# Minibinder interface review: bacterial oligoribonuclease

The target is a bacterial oligoribonuclease.

Target sequence: MRGEILWLDMEMTGLEPDVDRPLEVAAVATDWNFKTVAEFCAGIAQPAEVISPLLDANPFYKKFPKNKRSLLELCALARPLAEVERQLLDFAAAHFDTGQPLLLAGNSVHQDRRFIRQYFPRLERLLHYRMLDVSAWKVVFESKYGLKFAKKETHRAVDDIQESIAELKFYLKQVKTGKPVASPES

Starting binder sequence: SMSEEVKDLLDEADELVDASGNPRSREAIELLQDLFDDPRENGDDDPEYFRFLVRLAGRLIDQLRRDQ

Backbone model:
């Protein structure tokens, strides 16, 4: 079965790719029925001297300083950035027709794309310029219809992606489509 | 509970490291076990703290399985 949608979620030290670093990436390949074809998750090795001061600015790690140390130790055991990109490219080649641009999907996935452009440039070259951003659907359904998706608390990075998929499916259930109608004439 | 879930994940990771024999992975599990056992750092049932441990233990398990 071939994937049609590349769902992706990154964990980062912060929001600015020029100074912040990715720490983990998860990906899920689905079709347009939102059936999972394959899953991928990897931690990303980062130099401790680079990310340690970035983590110090985060209130969570100020409250739990040993958690910062454990994150740094797990980063040291992770694969180098270039190897993780190679694994992502292998994942794409295995599950997608890479002769066609890949549709990136997720929640607020434009932020993830800024990091992909900087840290995974070979992956970026495979991506379609458009994105399936569940957050755009969230804005419409919350503001126009007062509907909120009840997100489950998750434990793994791939499960966060499955919750994004479930969220889009929740919005799609609210939509009825009849027979297609022609676009208005100009 | 979250603390039971963390313990189960750490037990699973421990079994995977025993099978592989990788000393760097042993160090990572021991660090997470120390965090789990430290009452000052576990935040007196703070859900955010245990959620962090669940995610790190899960990430370690995924890495260990891929490296097999």

All structures here are computed, and every effect comes from comparing predicted interfaces rather than from measurement.

## The binder's central loop and third helix

The Glu41Ala variant is predicted to bind more weakly than the starting design. In the loop before the binder's third helix, Glu41 lies against target Lys66. Alanine removes both reach and a complementary charge, but the variant cannot be placed reliably on the target, so this explanation is tentative.

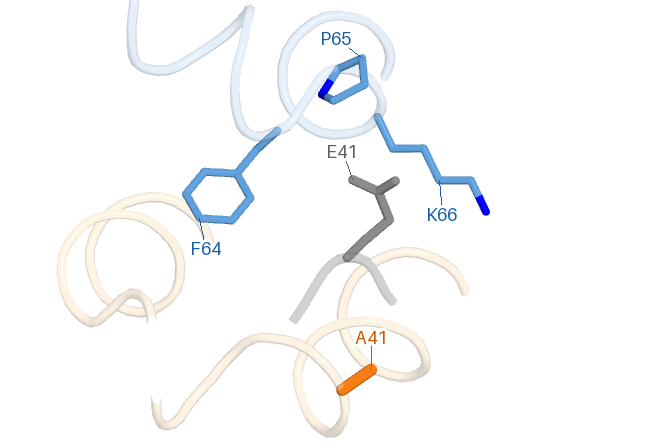
Glu41Ala overlaid on the earlier pose near target Phe64, Pro65 and Lys66, with the old side chain gray, the new one orange and target residues blue. Throughout, dashed lines are the polar contacts of just the one model drawn; the text follows the consensus of the predictions, so the two can differ.

Arg55Tyr with Leu56Phe, both in the third helix, is predicted to impair binding. Arg55 forms salt bridges with target Glu11 and Asp160, while Leu56 rests on target Ser70 and Leu74. No dependable pose emerges, and either the lost charge or the added bulk could be responsible.

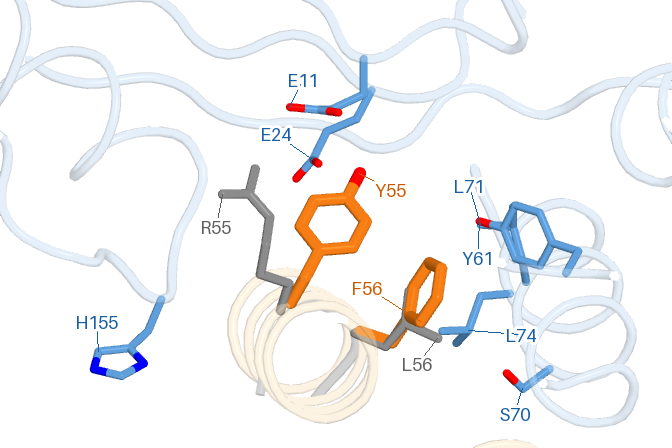
Arg55Tyr and Leu56Phe overlaid on the earlier pose, with target residues including Glu11, Ser70 and Leu74.

Asp62Ile, further along that helix, is expected to reduce affinity. The aspartate pairs with target Arg156, which a hydrocarbon side chain cannot do. Losing that salt bridge is a plausible cause, though the variant's placement is uncertain.

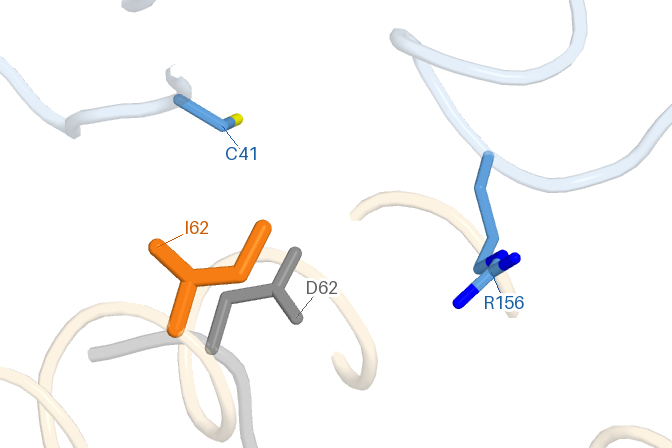
Asp62Ile beside target Cys41 and Arg156.

## Contacts across the three helices

Combining Leu35Ile in the second helix with Arg59Leu in the third is predicted to be deleterious. Leu35 touches target Lys66, and Arg59 reaches target Gly43 and forms a salt bridge with target Glu24. Removing a charge is the greater chemical change, but the pose is unresolved and the two effects cannot be separated.

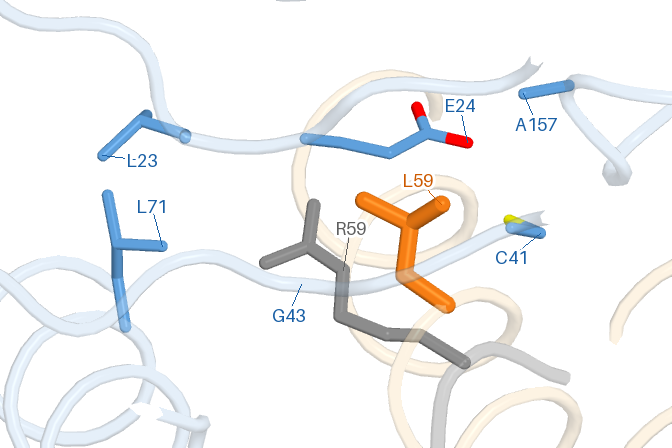
Arg59Leu among target residues including Glu24 and Gly43.

With Phe52Leu and Asp67Ile, both in the third helix, the binder is predicted to bind more weakly. Phe52 nestles against target Phe60, Tyr61 and Asn67, and the binder's Asp67 pairs with target Arg79. The variant gives up an aromatic ring and a charge together, and has no trustworthy pose.

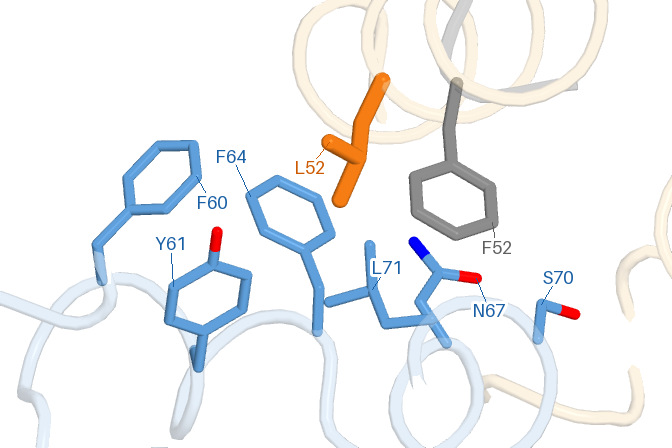
Phe52Leu among target residues including Phe60, Tyr61 and Asn67.

Glu5Thr in the first helix, together with Asp67Ser, is expected to lower affinity. Glu5 hydrogen-bonds to target His155, and Asp67 supplies the salt bridge to target Arg79. Both replacements are polar but uncharged and may lack the necessary reach, although the model settles on no clear arrangement.

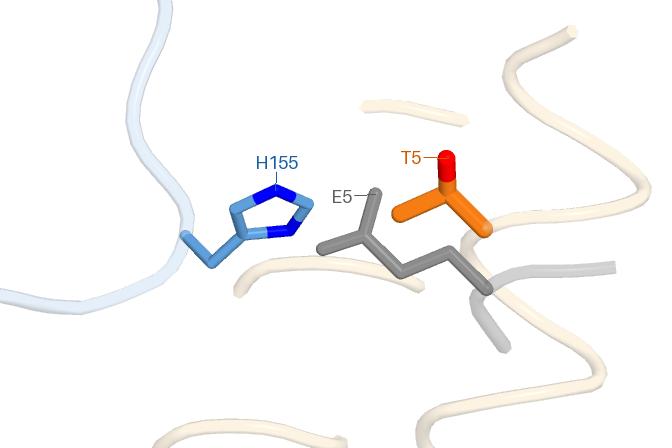
Glu5Thr beside target His155.

The third-helix mutation Leu60Val is predicted to impair binding. Leu60 makes a hydrophobic contact with target Leu74. Valine is shorter and less suited to a helix, and either property might matter, since the resulting pose is uncertain.

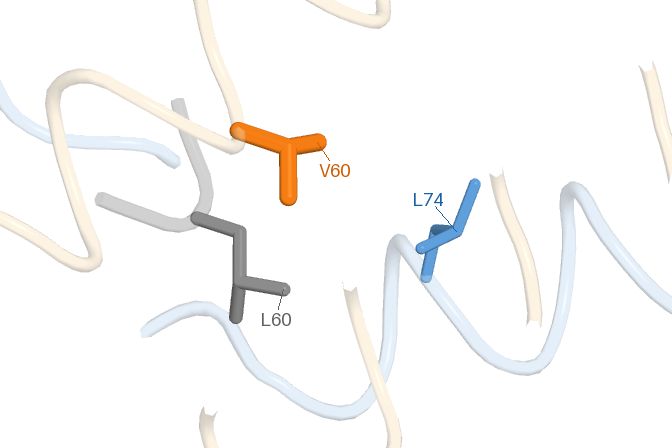
Leu60Val beside target Leu74.

Leu35Val is predicted to be deleterious. Valine may be too small to reproduce leucine's contact with target Lys66, but there is no reliable complex in which to check this.

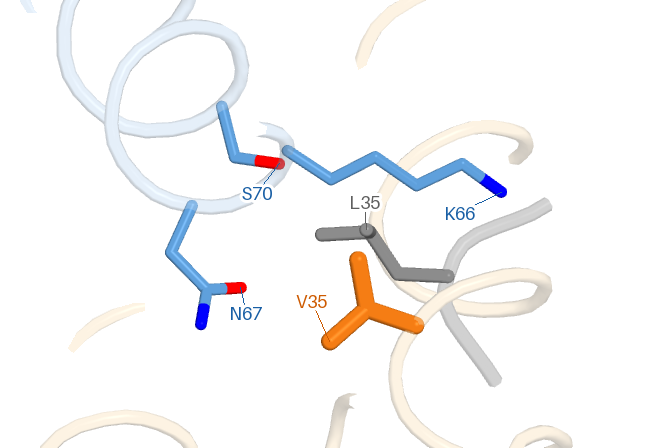
Leu35Val near target Lys66, Asn67 and Ser70.

Arg24Tyr in the second helix and Gly58Gln in the third are together expected to reduce affinity. The binder's Arg24 lies along target Leu77, while Gly58 only grazes target Arg156. Either a rigid ring or a new side chain could crowd the interface. This pose is also doubtful, and the repeated loss of a clear pose suggests that the starting interface is marginal.

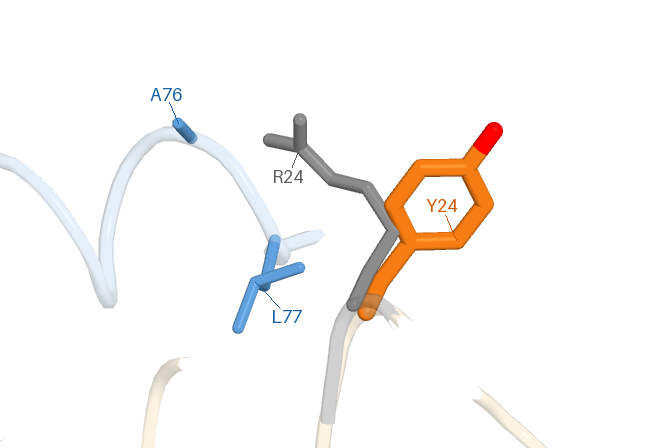
Arg24Tyr overlaid on the earlier pose near target Ala76 and Leu77.

## The target's Leu74 helix and His155 loop

Ala28Val in the second helix, with Val54Ser in the third, is predicted to bind much more tightly. Ala28 scarcely reaches target Leu74 and Leu77, whereas valine sits against both and against Glu73, apparently filling a gap. Ser54 keeps the contact that Val54 makes with target His155 and adds a hydrogen bond to it.

Elsewhere, binder Leu9 replaces Met2 against His155, Leu56 reaches target Leu71, and Glu27 pairs with target Arg69. Neither mutation is tested alone, so they share the credit. Both are carried forward in what is now the best design so far.

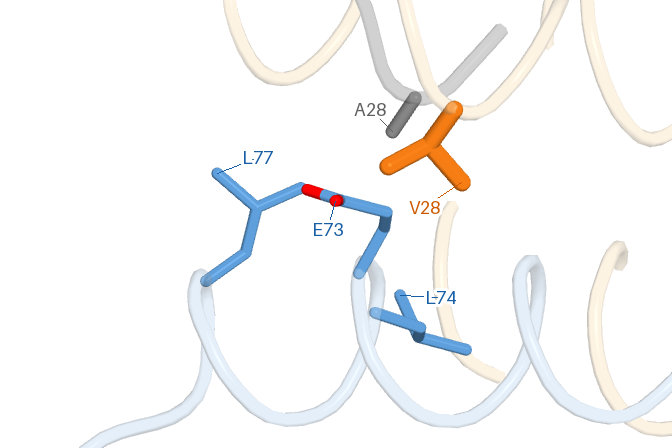
Ala28Val against target Glu73, Leu74 and Leu77.

On this new background, Glu5Ile is predicted to weaken binding. Isoleucine cannot make the glutamate's hydrogen bond and only brushes target His155. Binder Glu27 also loses its salt bridge, and Asp62 comes near the like-charged target Glu24. Together with the earlier threonine variant, this suggests that position 5 needs a long polar side chain.

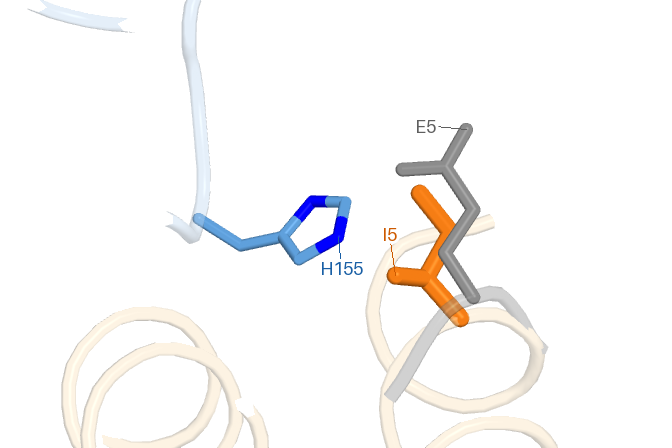
Glu5Ile beside target His155.

Glu27Lys, in the second helix, is expected to enhance affinity. Glutamate pairs with target Arg69 but lies close to the negative Glu73. Lysine reverses this arrangement, lying against Glu73 in a salt bridge while approaching the positive Arg69, so Glu73 appears to be the more useful partner. Binder Arg24 gains a contact with target Ala76, while Glu41 and Gln63 lose their packing against target Lys66 and Leu77, respectively. Lys27 joins the best design so far.

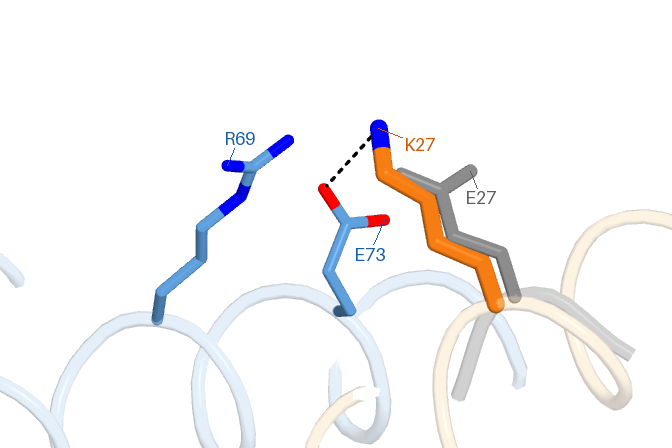
Glu27Lys with target Arg69 and Glu73.

## The third helix and the start of the second

Glu48Arg with Arg55Ala, both in the third helix, is predicted to be strongly deleterious. Arg48 still touches target Phe60 but brings a positive charge near target Lys63. Ala55 loses the salt bridges to target Glu11 and Asp160, and is left with a backbone hydrogen bond to His155. Binder Arg24 also loses a salt bridge to target Glu73. Both mutations seem to worsen the charge match, and their shares are unknown.

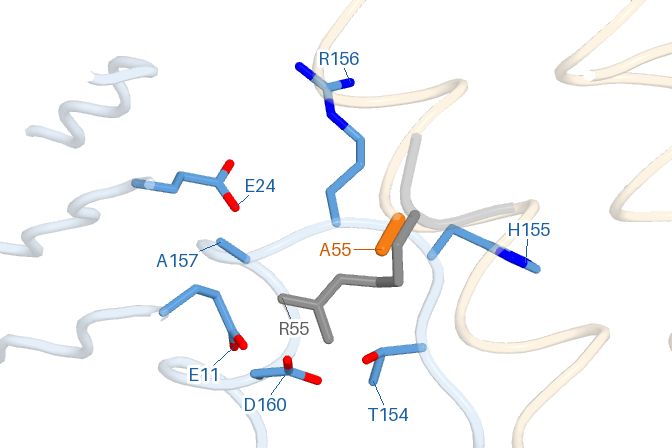
Arg55Ala among target residues including Glu11, His155 and Asp160.

Asn22Ile, in the loop before the second helix, and Ser25Trp, within that helix, are together expected to reduce affinity sharply. Ile22 loses asparagine's faint contact with target Leu77, and Trp25 touches Leu77 just as serine does. Binder Arg24 lets go of target Glu73 and Ala76. The large ring may displace its neighbor, but the contacts do not fully explain so large a change.

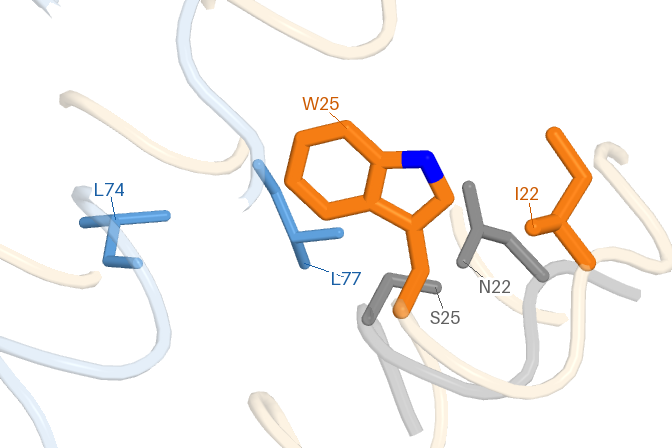
Ser25Trp and Asn22Ile near target Leu74 and Leu77.

The third-helix pair Glu48Ile and Ile61Met is predicted to bind far more weakly. Glu48 rests on target Phe60, while Ile61 has no consistent contact with the target. No credible pose results, and the original contacts do not account for the effect.

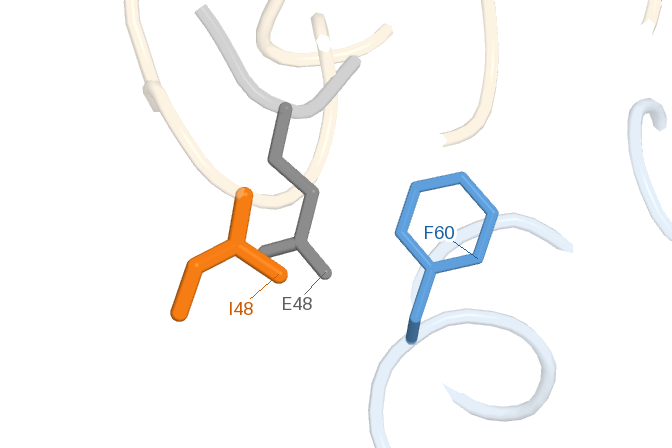
Glu48Ile beside target Phe60.

Arg51Lys with Arg66Gly, in the same helix, is predicted to impair binding. Arg51 forms salt bridges with target Glu153 and Asp160, but lysine keeps only the first. The binder's Arg66 hydrogen-bonds to the backbone of target Cys41 and touches Ala42, whereas glycine offers only a backbone hydrogen bond to target Arg79. Binder Arg24 again loses Glu73 and Ala76, and Asp62 nears target Glu24. Either mutation may contribute, since arginine can span more partners than lysine or glycine.

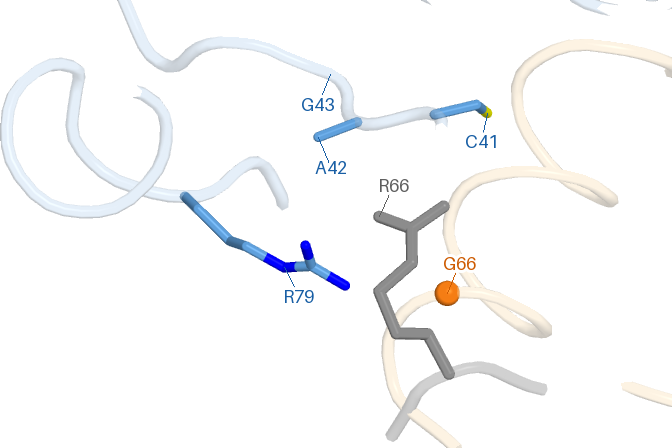
Arg66Gly near target Cys41, Ala42, Gly43 and Arg79.

## The surface around target Phe64 and Asn67

Leu35Ile with the third-helix mutation Tyr49Gln is predicted to improve binding. Ile35 stays against target Lys66 but gives up leucine's contact with Asn67. Gln49 retains tyrosine's contact with target Phe64, and its amide hydrogen-bonds to Asn67, where the ring only packs. Binder Glu41 returns to Lys66 as Asp38 loses its salt bridge there.

The new hydrogen bond is a plausible source of the gain, though it is not isolated. Leu35Ile also appears in an earlier variant with weaker predicted binding, so its effect may depend on context. Both mutations are kept.

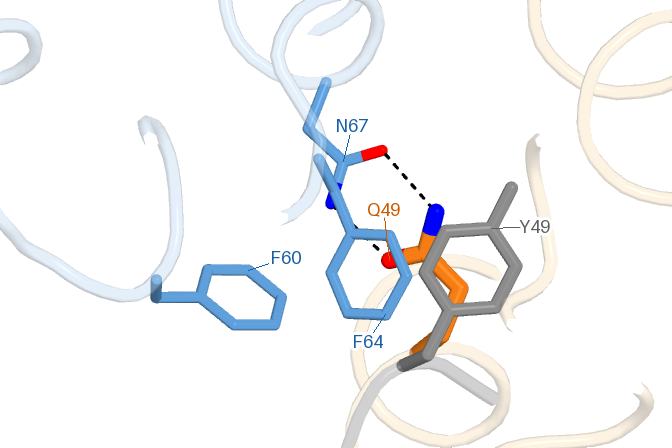
Tyr49Gln with target Phe60, Phe64 and Asn67.

## The interface as a whole

The best design overall carries Glu27Lys, Ala28Val, Leu35Ile, Tyr49Gln and Val54Ser. It has a confidently modelled interface and is predicted to bind much more tightly than the starting design.

Final binder sequence: SMSEEVKDLLDEADELVDASGNPRSRKVIELLQDIFDDPRENGDDDPEQFRFLSRLAGRLIDQLRRDQ

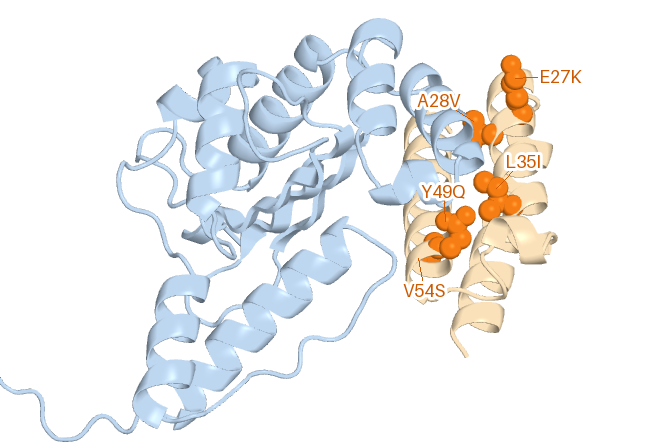
The final complex, with the target pale blue, the binder pale orange and the side chains that differ from the start as orange spheres.

The predictions favor medium-sized aliphatic side chains along the target's Ser70 to Leu74 surface, supplied by binder Val28, Leu31, Leu56 and Leu60. They also favor keeping binder Phe52 against target Phe60 and Tyr61, and leucine or isoleucine at position 35 beside target Lys66. The preferred hydrogen-bonding residues are binder Glu5 and Ser54 for target His155, and Gln49 for target Asn67.

Around these contacts, the predictions favor matched charges. Binder Lys27, Arg51, Arg55 and Arg59 meet target Glu73, Glu153, the Glu11 and Asp160 pair, and Glu24, respectively. Binder Glu41 and Asp62 meet target Lys66 and Arg156.

The changes to avoid are stripping those charges, shortening positions 35 or 60 to valine, and replacing Glu5 with isoleucine. More tentatively, because the evidence comes from paired mutations, the predictions also disfavor replacing Glu48 or Arg66 and placing bulky aromatics at binder positions 24, 25 or 56.